Client: The target is a putative pterin-4-alpha-carbinolamine dehydratase from Actinomycetes: MSDRITPAQFHDAAGTEDWQAPEDGPATATFRTGAFTTGVRLVEEIGELAEAANHHPDVDLRYATVVVRTTSHDIGGLSERDAALAARISEAARELDIPADRPSSG

The starting minibinder is: NVDEADPDAGRALIYVDMDEVPQRPGESDEAWRRRRWRVWREALRLGLEANELLERRAAASPDPDPPPPDITVRLRFFGNN

Computed backbone of the complex, before any changes:
């Protein structure tokens, strides 16, 4: 697939620092929302971004966290659309003053 | 299909698998995406209702520092995103 990118290429994209991109699996970020209503606001923004991109992530909304996972099922891996969506989601979280639980050292 | 909210058990799970929201006969790809988006927003609305109920139960608890609501809204796009 010409659109497929590696985890290294994913991390080279601007604005993906909040995300973990494994060799085999979706790119994942965890946002520390602190309250359920804050999480709902973030998930609403994620939905707007997904609709605009015609590319939708999996979302796990809990009381004080939101976990987001993005991948491109049609190509069986990550694409530039995943990196772009990830960056926009992180930007939306920053605009809402929501910190991310960034990947640990490793 | 939006699943289980049982505030009497002290937790709520709202689970939506978008593979269970199939495209209708004659429905355009765009109309189908919009209907899936509406399901997504309804799941969030149900989550807000469940959270409000669980928070009210916590506020009525004799425990001055009750645990936070055990609530999950889970949205999945397994085969088509």

Consultant: Every structure here is modeled, and every binding effect is predicted rather than measured.

Client: In the binder, Arg33 lies against target Asn54 and hydrogen-bonds to it. What does p.Arg33Ala do?

Consultant: Computed binding holds steady. Ala33 loses Asn54 and only grazes target Glu51, so that link from the binder's helix seems dispensable. The starting design remains the reference, the best so far.

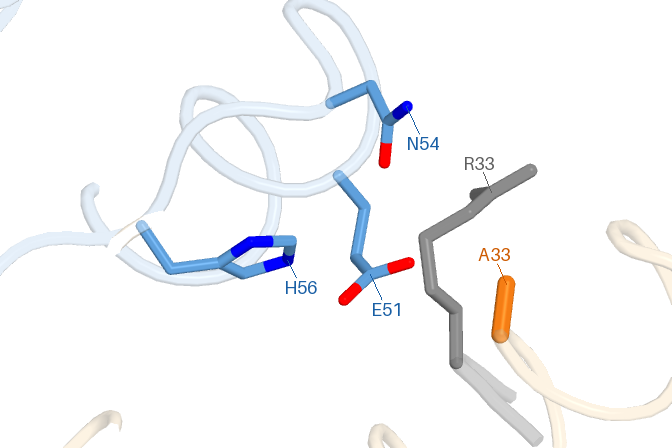
The p.Arg33Ala site, with the old side chain gray, the new one orange, and target Glu51, Asn54 and His56 blue. Only one of the repeated predictions is pictured each time, with dashes for its possible hydrogen bonds; some don't hold up in repeat predictions, and the text doesn't count them.

Client: What about p.Pro7Ile, at a loop proline with no lasting target contact?

Consultant: The predicted effect is neutral. Isoleucine also fails to engage the target, probably because it sits too far away.

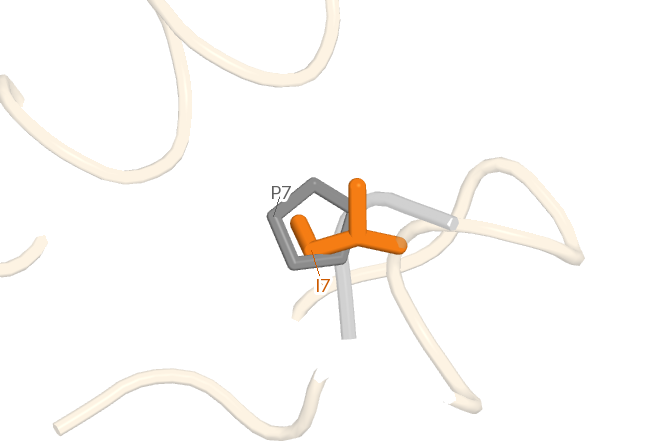
The p.Pro7Ile site, with no target residue near enough to draw.

Client: And p.Asn51His + p.Pro69Ile? Helical Asn51 touches target Phe36 and Tyr63, and loop Pro69 touches the same tyrosine.

Consultant: This variant is expected neither to help nor to hurt. Both replacements keep their partners. Target Tyr63 gains a backbone hydrogen bond with binder Ile71 but loses binder Pro68, perhaps an even trade.

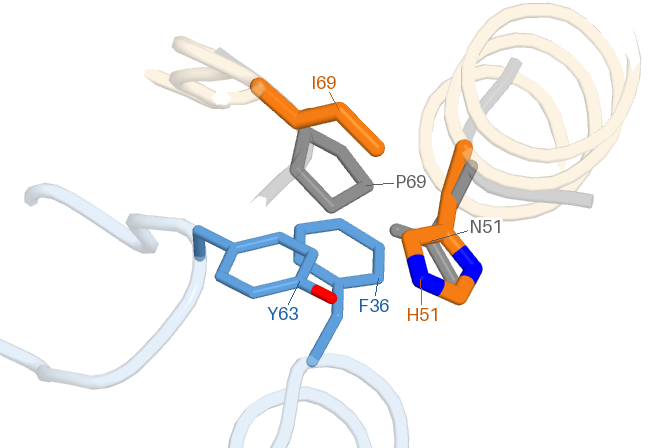
The changes p.Asn51His + p.Pro69Ile beside target Phe36 and Tyr63.

Client: How does p.Asp3Val + p.Leu48Ile + p.Arg76Glu fare? Strand residue Asp3 has no regular target partner, and helical Leu48 meets target Phe36 and Val40. Arg76, on the interface strand, touches target Asp58 near target Arg69.

Consultant: Computed binding goes up, and this becomes the reference. Val3 stays uninvolved, Ile48 keeps only target Val40, and binder Leu75 stops packing against target Val59. Glu76 replaces a like-charge pairing with a salt bridge to target Arg69, though it neighbors the target's acidic Asp58. That bridge may explain the gain, but no change is isolated.

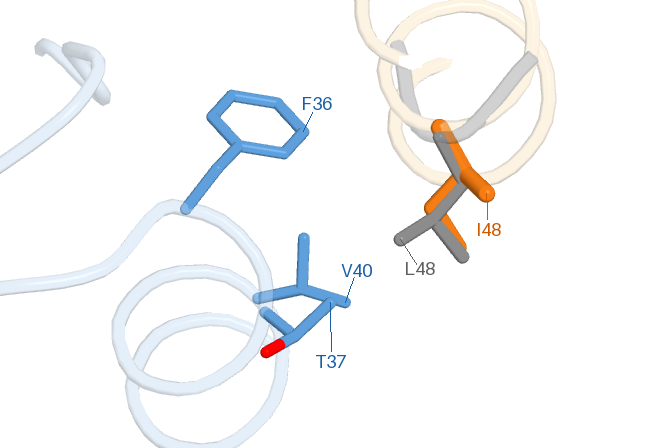
The p.Leu48Ile site with target Phe36, Thr37 and Val40.

Client: Take p.Leu75Val + p.Phe77Val. Leu75 pairs its strand backbone with target Val59. Loop Phe77 rests on target His56, and its backbone hydrogen-bonds to target Asp58 and His73.

Consultant: The pair is predicted to weaken binding. Those contacts survive except the bond to His73. Smaller, beta-branched valines may fill this surface less well, though either could be responsible.

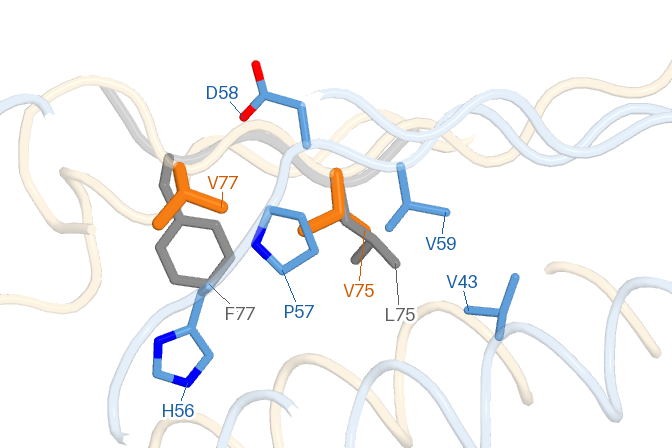
The changes p.Leu75Val + p.Phe77Val near target His56, Asp58 and Val59.

Client: What of p.Ile71Val + p.Val73Ile + p.Leu75Met along the strand? Ile71 touches target Phe36 and Tyr63, Val73 meets target Phe36 and Leu61, and Leu75 pairs with target Val59.

Consultant: The predicted effect is negative. Ile73 and Met75 keep their partners, but Val71 retains only Phe36. Target Tyr63 also loses binder Asn51, Glu55 and Pro69, so a loosened grip on this ring may contribute.

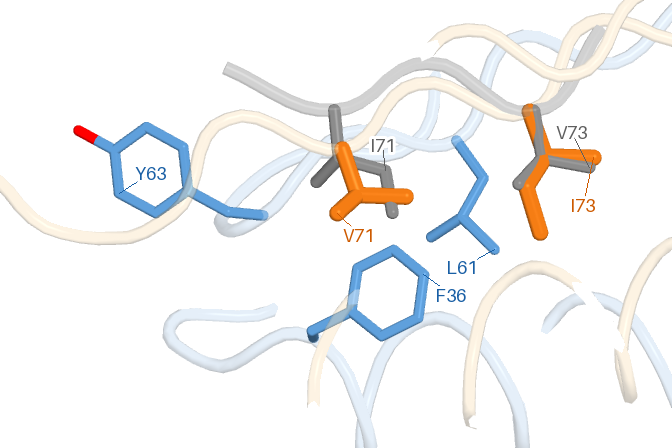
The changes p.Ile71Val + p.Val73Ile with target Phe36, Leu61 and Tyr63.

Client: Consider p.Glu76Tyr + p.Phe77Leu + p.Phe78Tyr. Glu76 bridges to target Arg69, Phe77 leans on target His56, and both loop phenylalanines bond to target His73 through their backbones.

Consultant: Computed binding goes down sharply. The salt bridge and those His73 bonds disappear. All three new residues contact target Asp58, and Leu77 touches target His56 and Pro57. Binder Trp40 also loses target Val59. The missing polar links plausibly matter, but the blame cannot be divided.

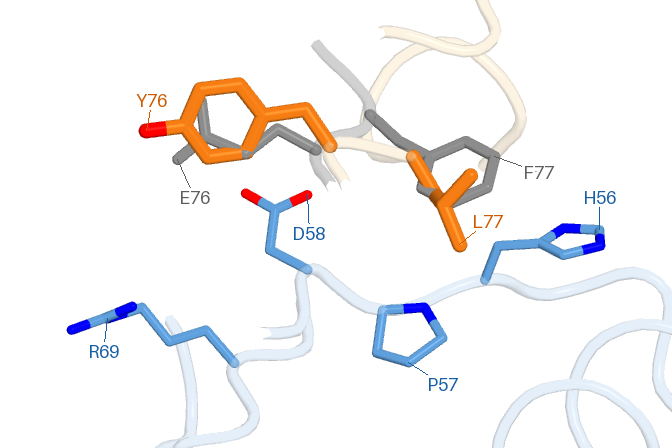
The changes p.Glu76Tyr + p.Phe77Leu among target His56, Pro57, Asp58 and Arg69.

Client: And p.Ala58Arg + p.Phe78Tyr? Helical Ala58 has no consistent target contact, while Phe78 has its backbone bond to target His73.

Consultant: Together they are expected to help, and both enter the reference. Tyr78 keeps that bond, and Arg58 just brushes target Tyr63, which now packs against binder Glu55 instead of Asn51. The benefit could come from this adjustment around the ring.

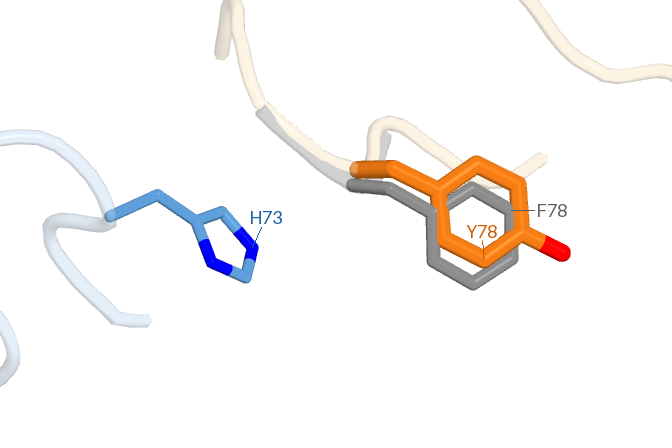
The p.Phe78Tyr site beside target His73.

Client: What does p.Val73Ile do alone? Val73 nestles against target Phe36 and Leu61, pairing backbones with the latter.

Consultant: It is predicted to weaken binding. Ile73 has the same partners, so the contacts offer no explanation. Its extra carbon may crowd a snug site.

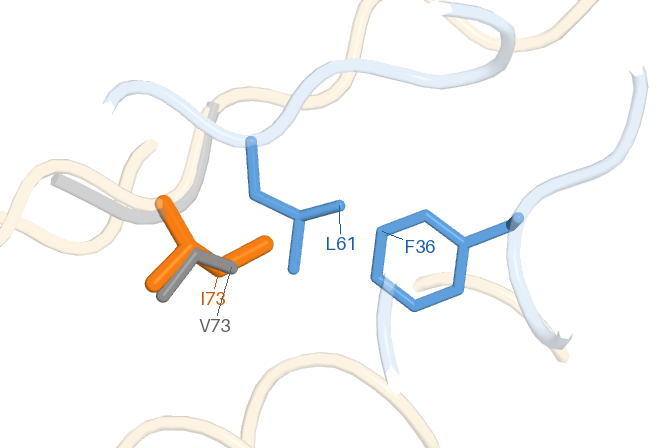
The p.Val73Ile site with target Phe36 and Leu61.

Client: Suppose Tyr78, whose backbone bonds to target His73, reverts through p.Tyr78Phe?

Consultant: Computed binding is about level, and the reference keeps Tyr78. Phenylalanine makes the same bond, so the hydroxyl appears unnecessary. This points to Arg58 as the likelier source of the earlier gain.

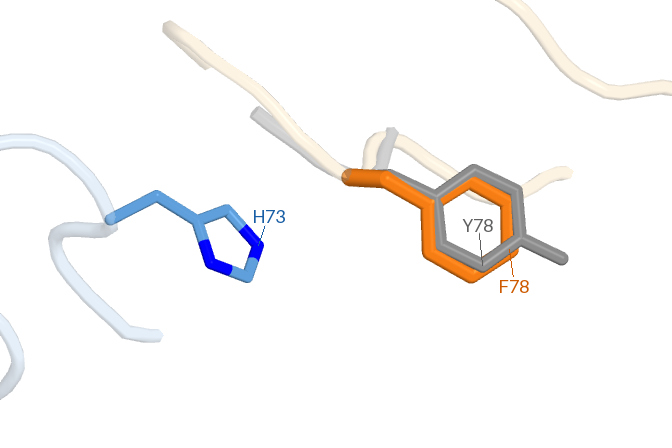
The p.Tyr78Phe site next to target His73.

Client: How about p.Arg74Val + p.Phe77Tyr? Strand residue Arg74 forms a salt bridge with target Asp60 near target Arg62. Phe77 contacts target His56, Asp58 and His73.

Consultant: Little difference is predicted. Val74 only skims target Val59 and Asp60, while Tyr77 keeps His56 and Asp58 but loses His73. Relief of repulsion from Arg62 may offset the missing bridge, and that His73 bond seems inessential.

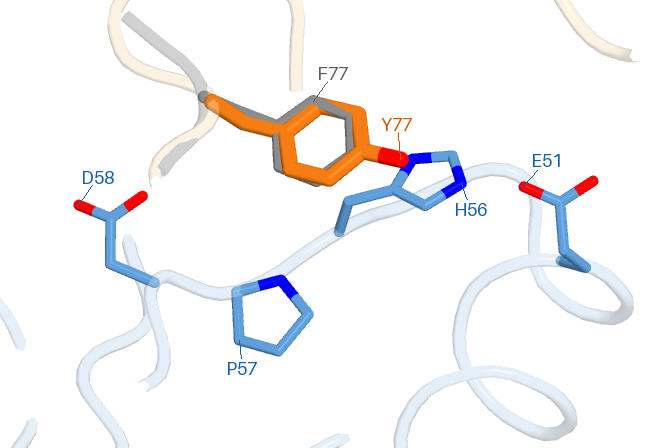
The p.Phe77Tyr site near target His56, Pro57 and Asp58.

Client: On the binder's helix, Trp37 lies over target Gly47 and Glu48. What follows from p.Trp37Leu?

Consultant: The predicted effect is positive, so Leu37 joins the reference. It keeps both partners and reaches target Glu51, while binder Arg41 gains a salt bridge to target Glu48. The smaller side chain probably lets the two helices fit together better.

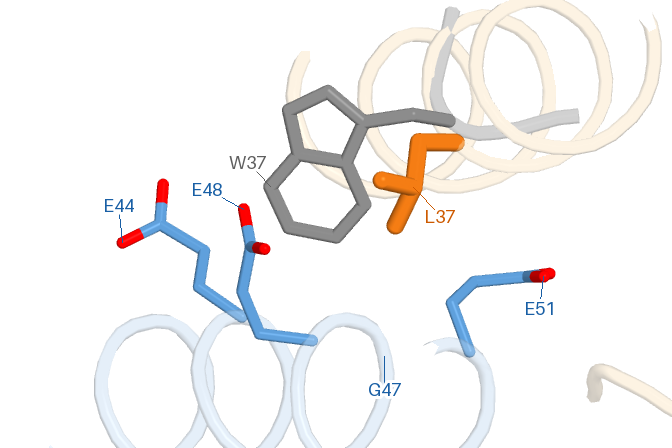
The p.Trp37Leu site facing target Glu44, Gly47, Glu48 and Glu51.

Client: Take p.Arg36Asn + p.Leu75Lys + p.Asn81Tyr. Helical Arg36 forms a salt bridge with target Glu51, Leu75 pairs with target Val59, and terminal Asn81 has a backbone bond to target His55.

Consultant: This variant is expected to hurt a great deal. Asn36 disengages, and binder Leu37 loses target Gly47 and Glu48. Tyr81 shifts to target His73 and Arg81. Lys75 keeps its pairing and presses against Val59. Both the lost bridge and a charge beside that nonpolar side chain could be costly.

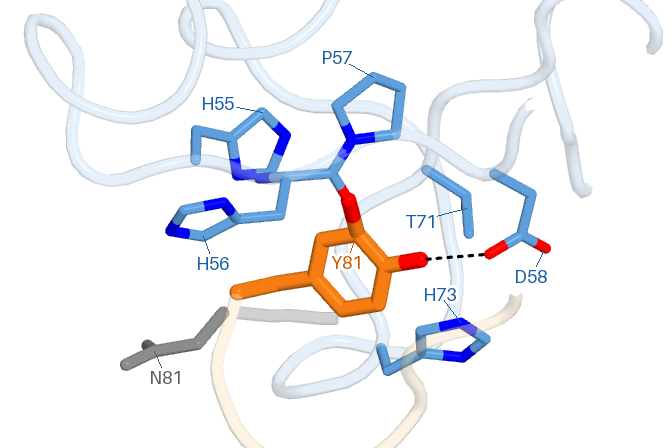
The p.Asn81Tyr site with target His55, His56 and His73.

Client: What about p.Arg74Gln, at the arginine that bridges to target Asp60 close to target Arg62?

Consultant: Computed binding hardly moves. Gln74 makes only glancing contact with target Val59. As with valine, an attraction and a repulsion vanish together and may cancel.

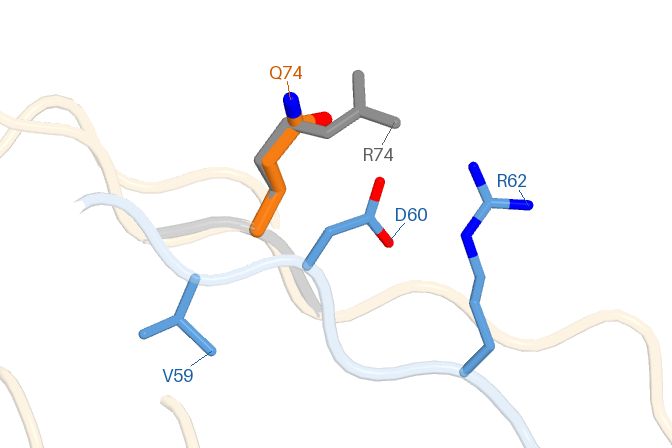
The p.Arg74Gln site beside target Val59, Asp60 and Arg62.

Client: And p.Tyr78Glu + p.Asn80Val in the tail? In this reference, Tyr78 just grazes target His73, and Asn80 has no stable target partner.

Consultant: The predicted effect is neutral. Glu78 makes a backbone bond to His73 while sitting near the target's like-charged Asp58, and Val80 stays free. Neither side chain seems important here.

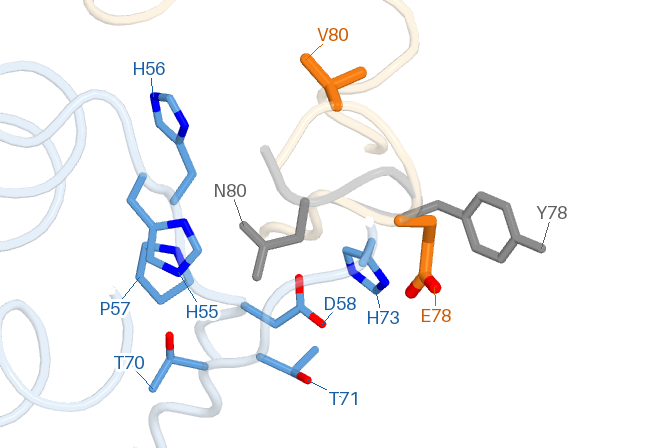
The changes p.Tyr78Glu + p.Asn80Val near target His56, Asp58 and His73.

Client: Does p.Asn80Ser alter anything at that unengaged asparagine?

Consultant: Binding is expected to stay much the same. Serine finds no lasting partner either, consistent with a tolerant position.

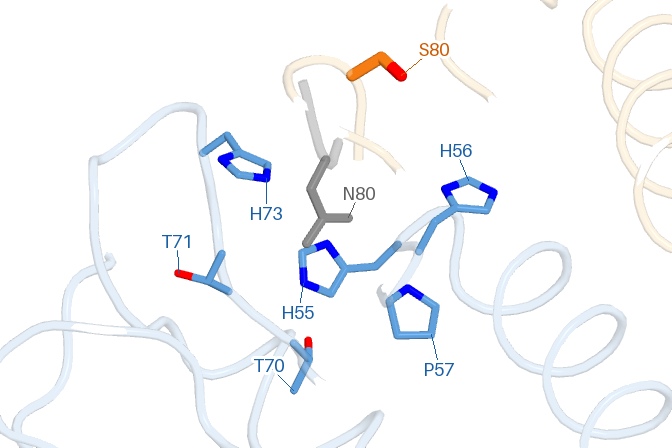
The p.Asn80Ser site near target His55, Thr71 and His73.

Client: Consider p.Arg36Asn + p.Asn51Met + p.Pro68Leu. Arg36 bridges to target Glu51, Asn51 touches target Phe36, and loop Pro68 rests against target Tyr63.

Consultant: Computed binding goes down. Asn36 touches and hydrogen-bonds to Glu51, Met51 reaches Phe36 and Tyr63, and Leu68 keeps Tyr63. Binder Leu37 again loses target Gly47. A neutral amide may substitute poorly for the salt bridge, although p.Arg36Asn never appears alone.

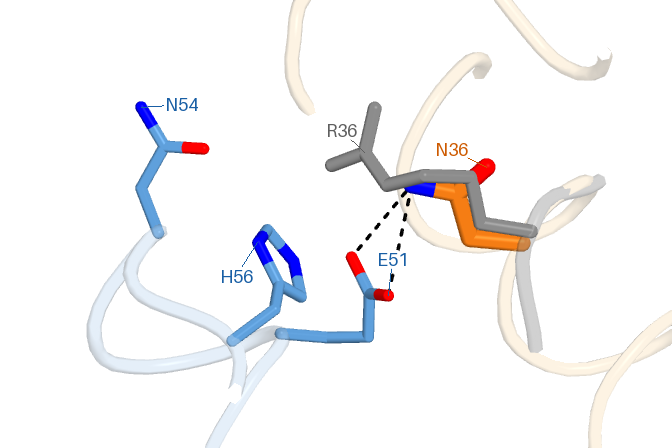
The p.Arg36Asn site with target Glu51, Asn54 and His56.

Client: Which design comes out best overall?

Consultant: The one carrying p.Asp3Val + p.Trp37Leu + p.Leu48Ile + p.Ala58Arg + p.Arg76Glu + p.Phe78Tyr. Its interface is modeled with confidence, and its predicted binding is far better than the starting design's. Its sequence is: NVVEADPDAGRALIYVDMDEVPQRPGESDEAWRRRRLRVWREALRLGIEANELLERRRAASPDPDPPPPDITVRLEFYGNN

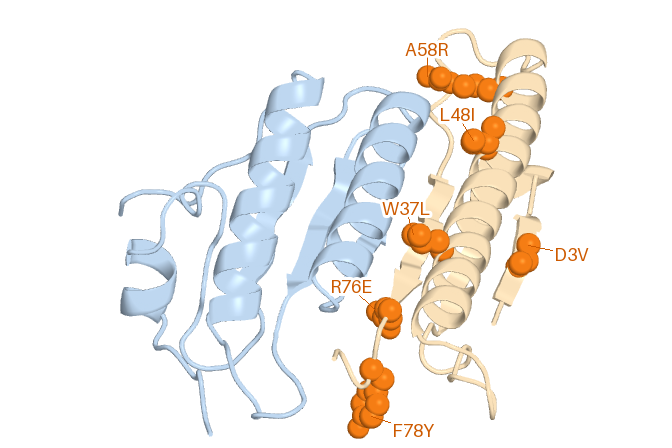
The whole final complex, with the target pale blue, the binder pale orange, and side chains that differ from the start as orange spheres.

Client: What does this target want from a binder?

Consultant: The predictions favor a helix laid against the target's helix and a strand paired with target Val59 and Leu61. On the binder's helix, Trp40, Leu44 and Ile48 cover a nonpolar patch including target Val40, Val43 and Ile46, though positions 40 and 44 are never varied. Leucine is preferred over tryptophan at 37, with Arg36 and Arg41 facing target Glu51 and Glu48.

Along the binder's strand, the models favor nonpolar side chains of the appropriate size, most clearly Val73 against target Phe36 and Leu61. Support for Ile71, Leu75, an aromatic residue at 77, Glu76 near target Arg69, and Arg58 near target Tyr63 comes from combined changes and is less certain. Binder positions 7, 33, 74, 78 and 80 appear tolerant.

The predictions argue against isoleucine at 73 and, more tentatively, against lysine at 75, smaller aliphatic residues at 77, removing the charge at 36, or loosening the binder's hold around target Tyr63.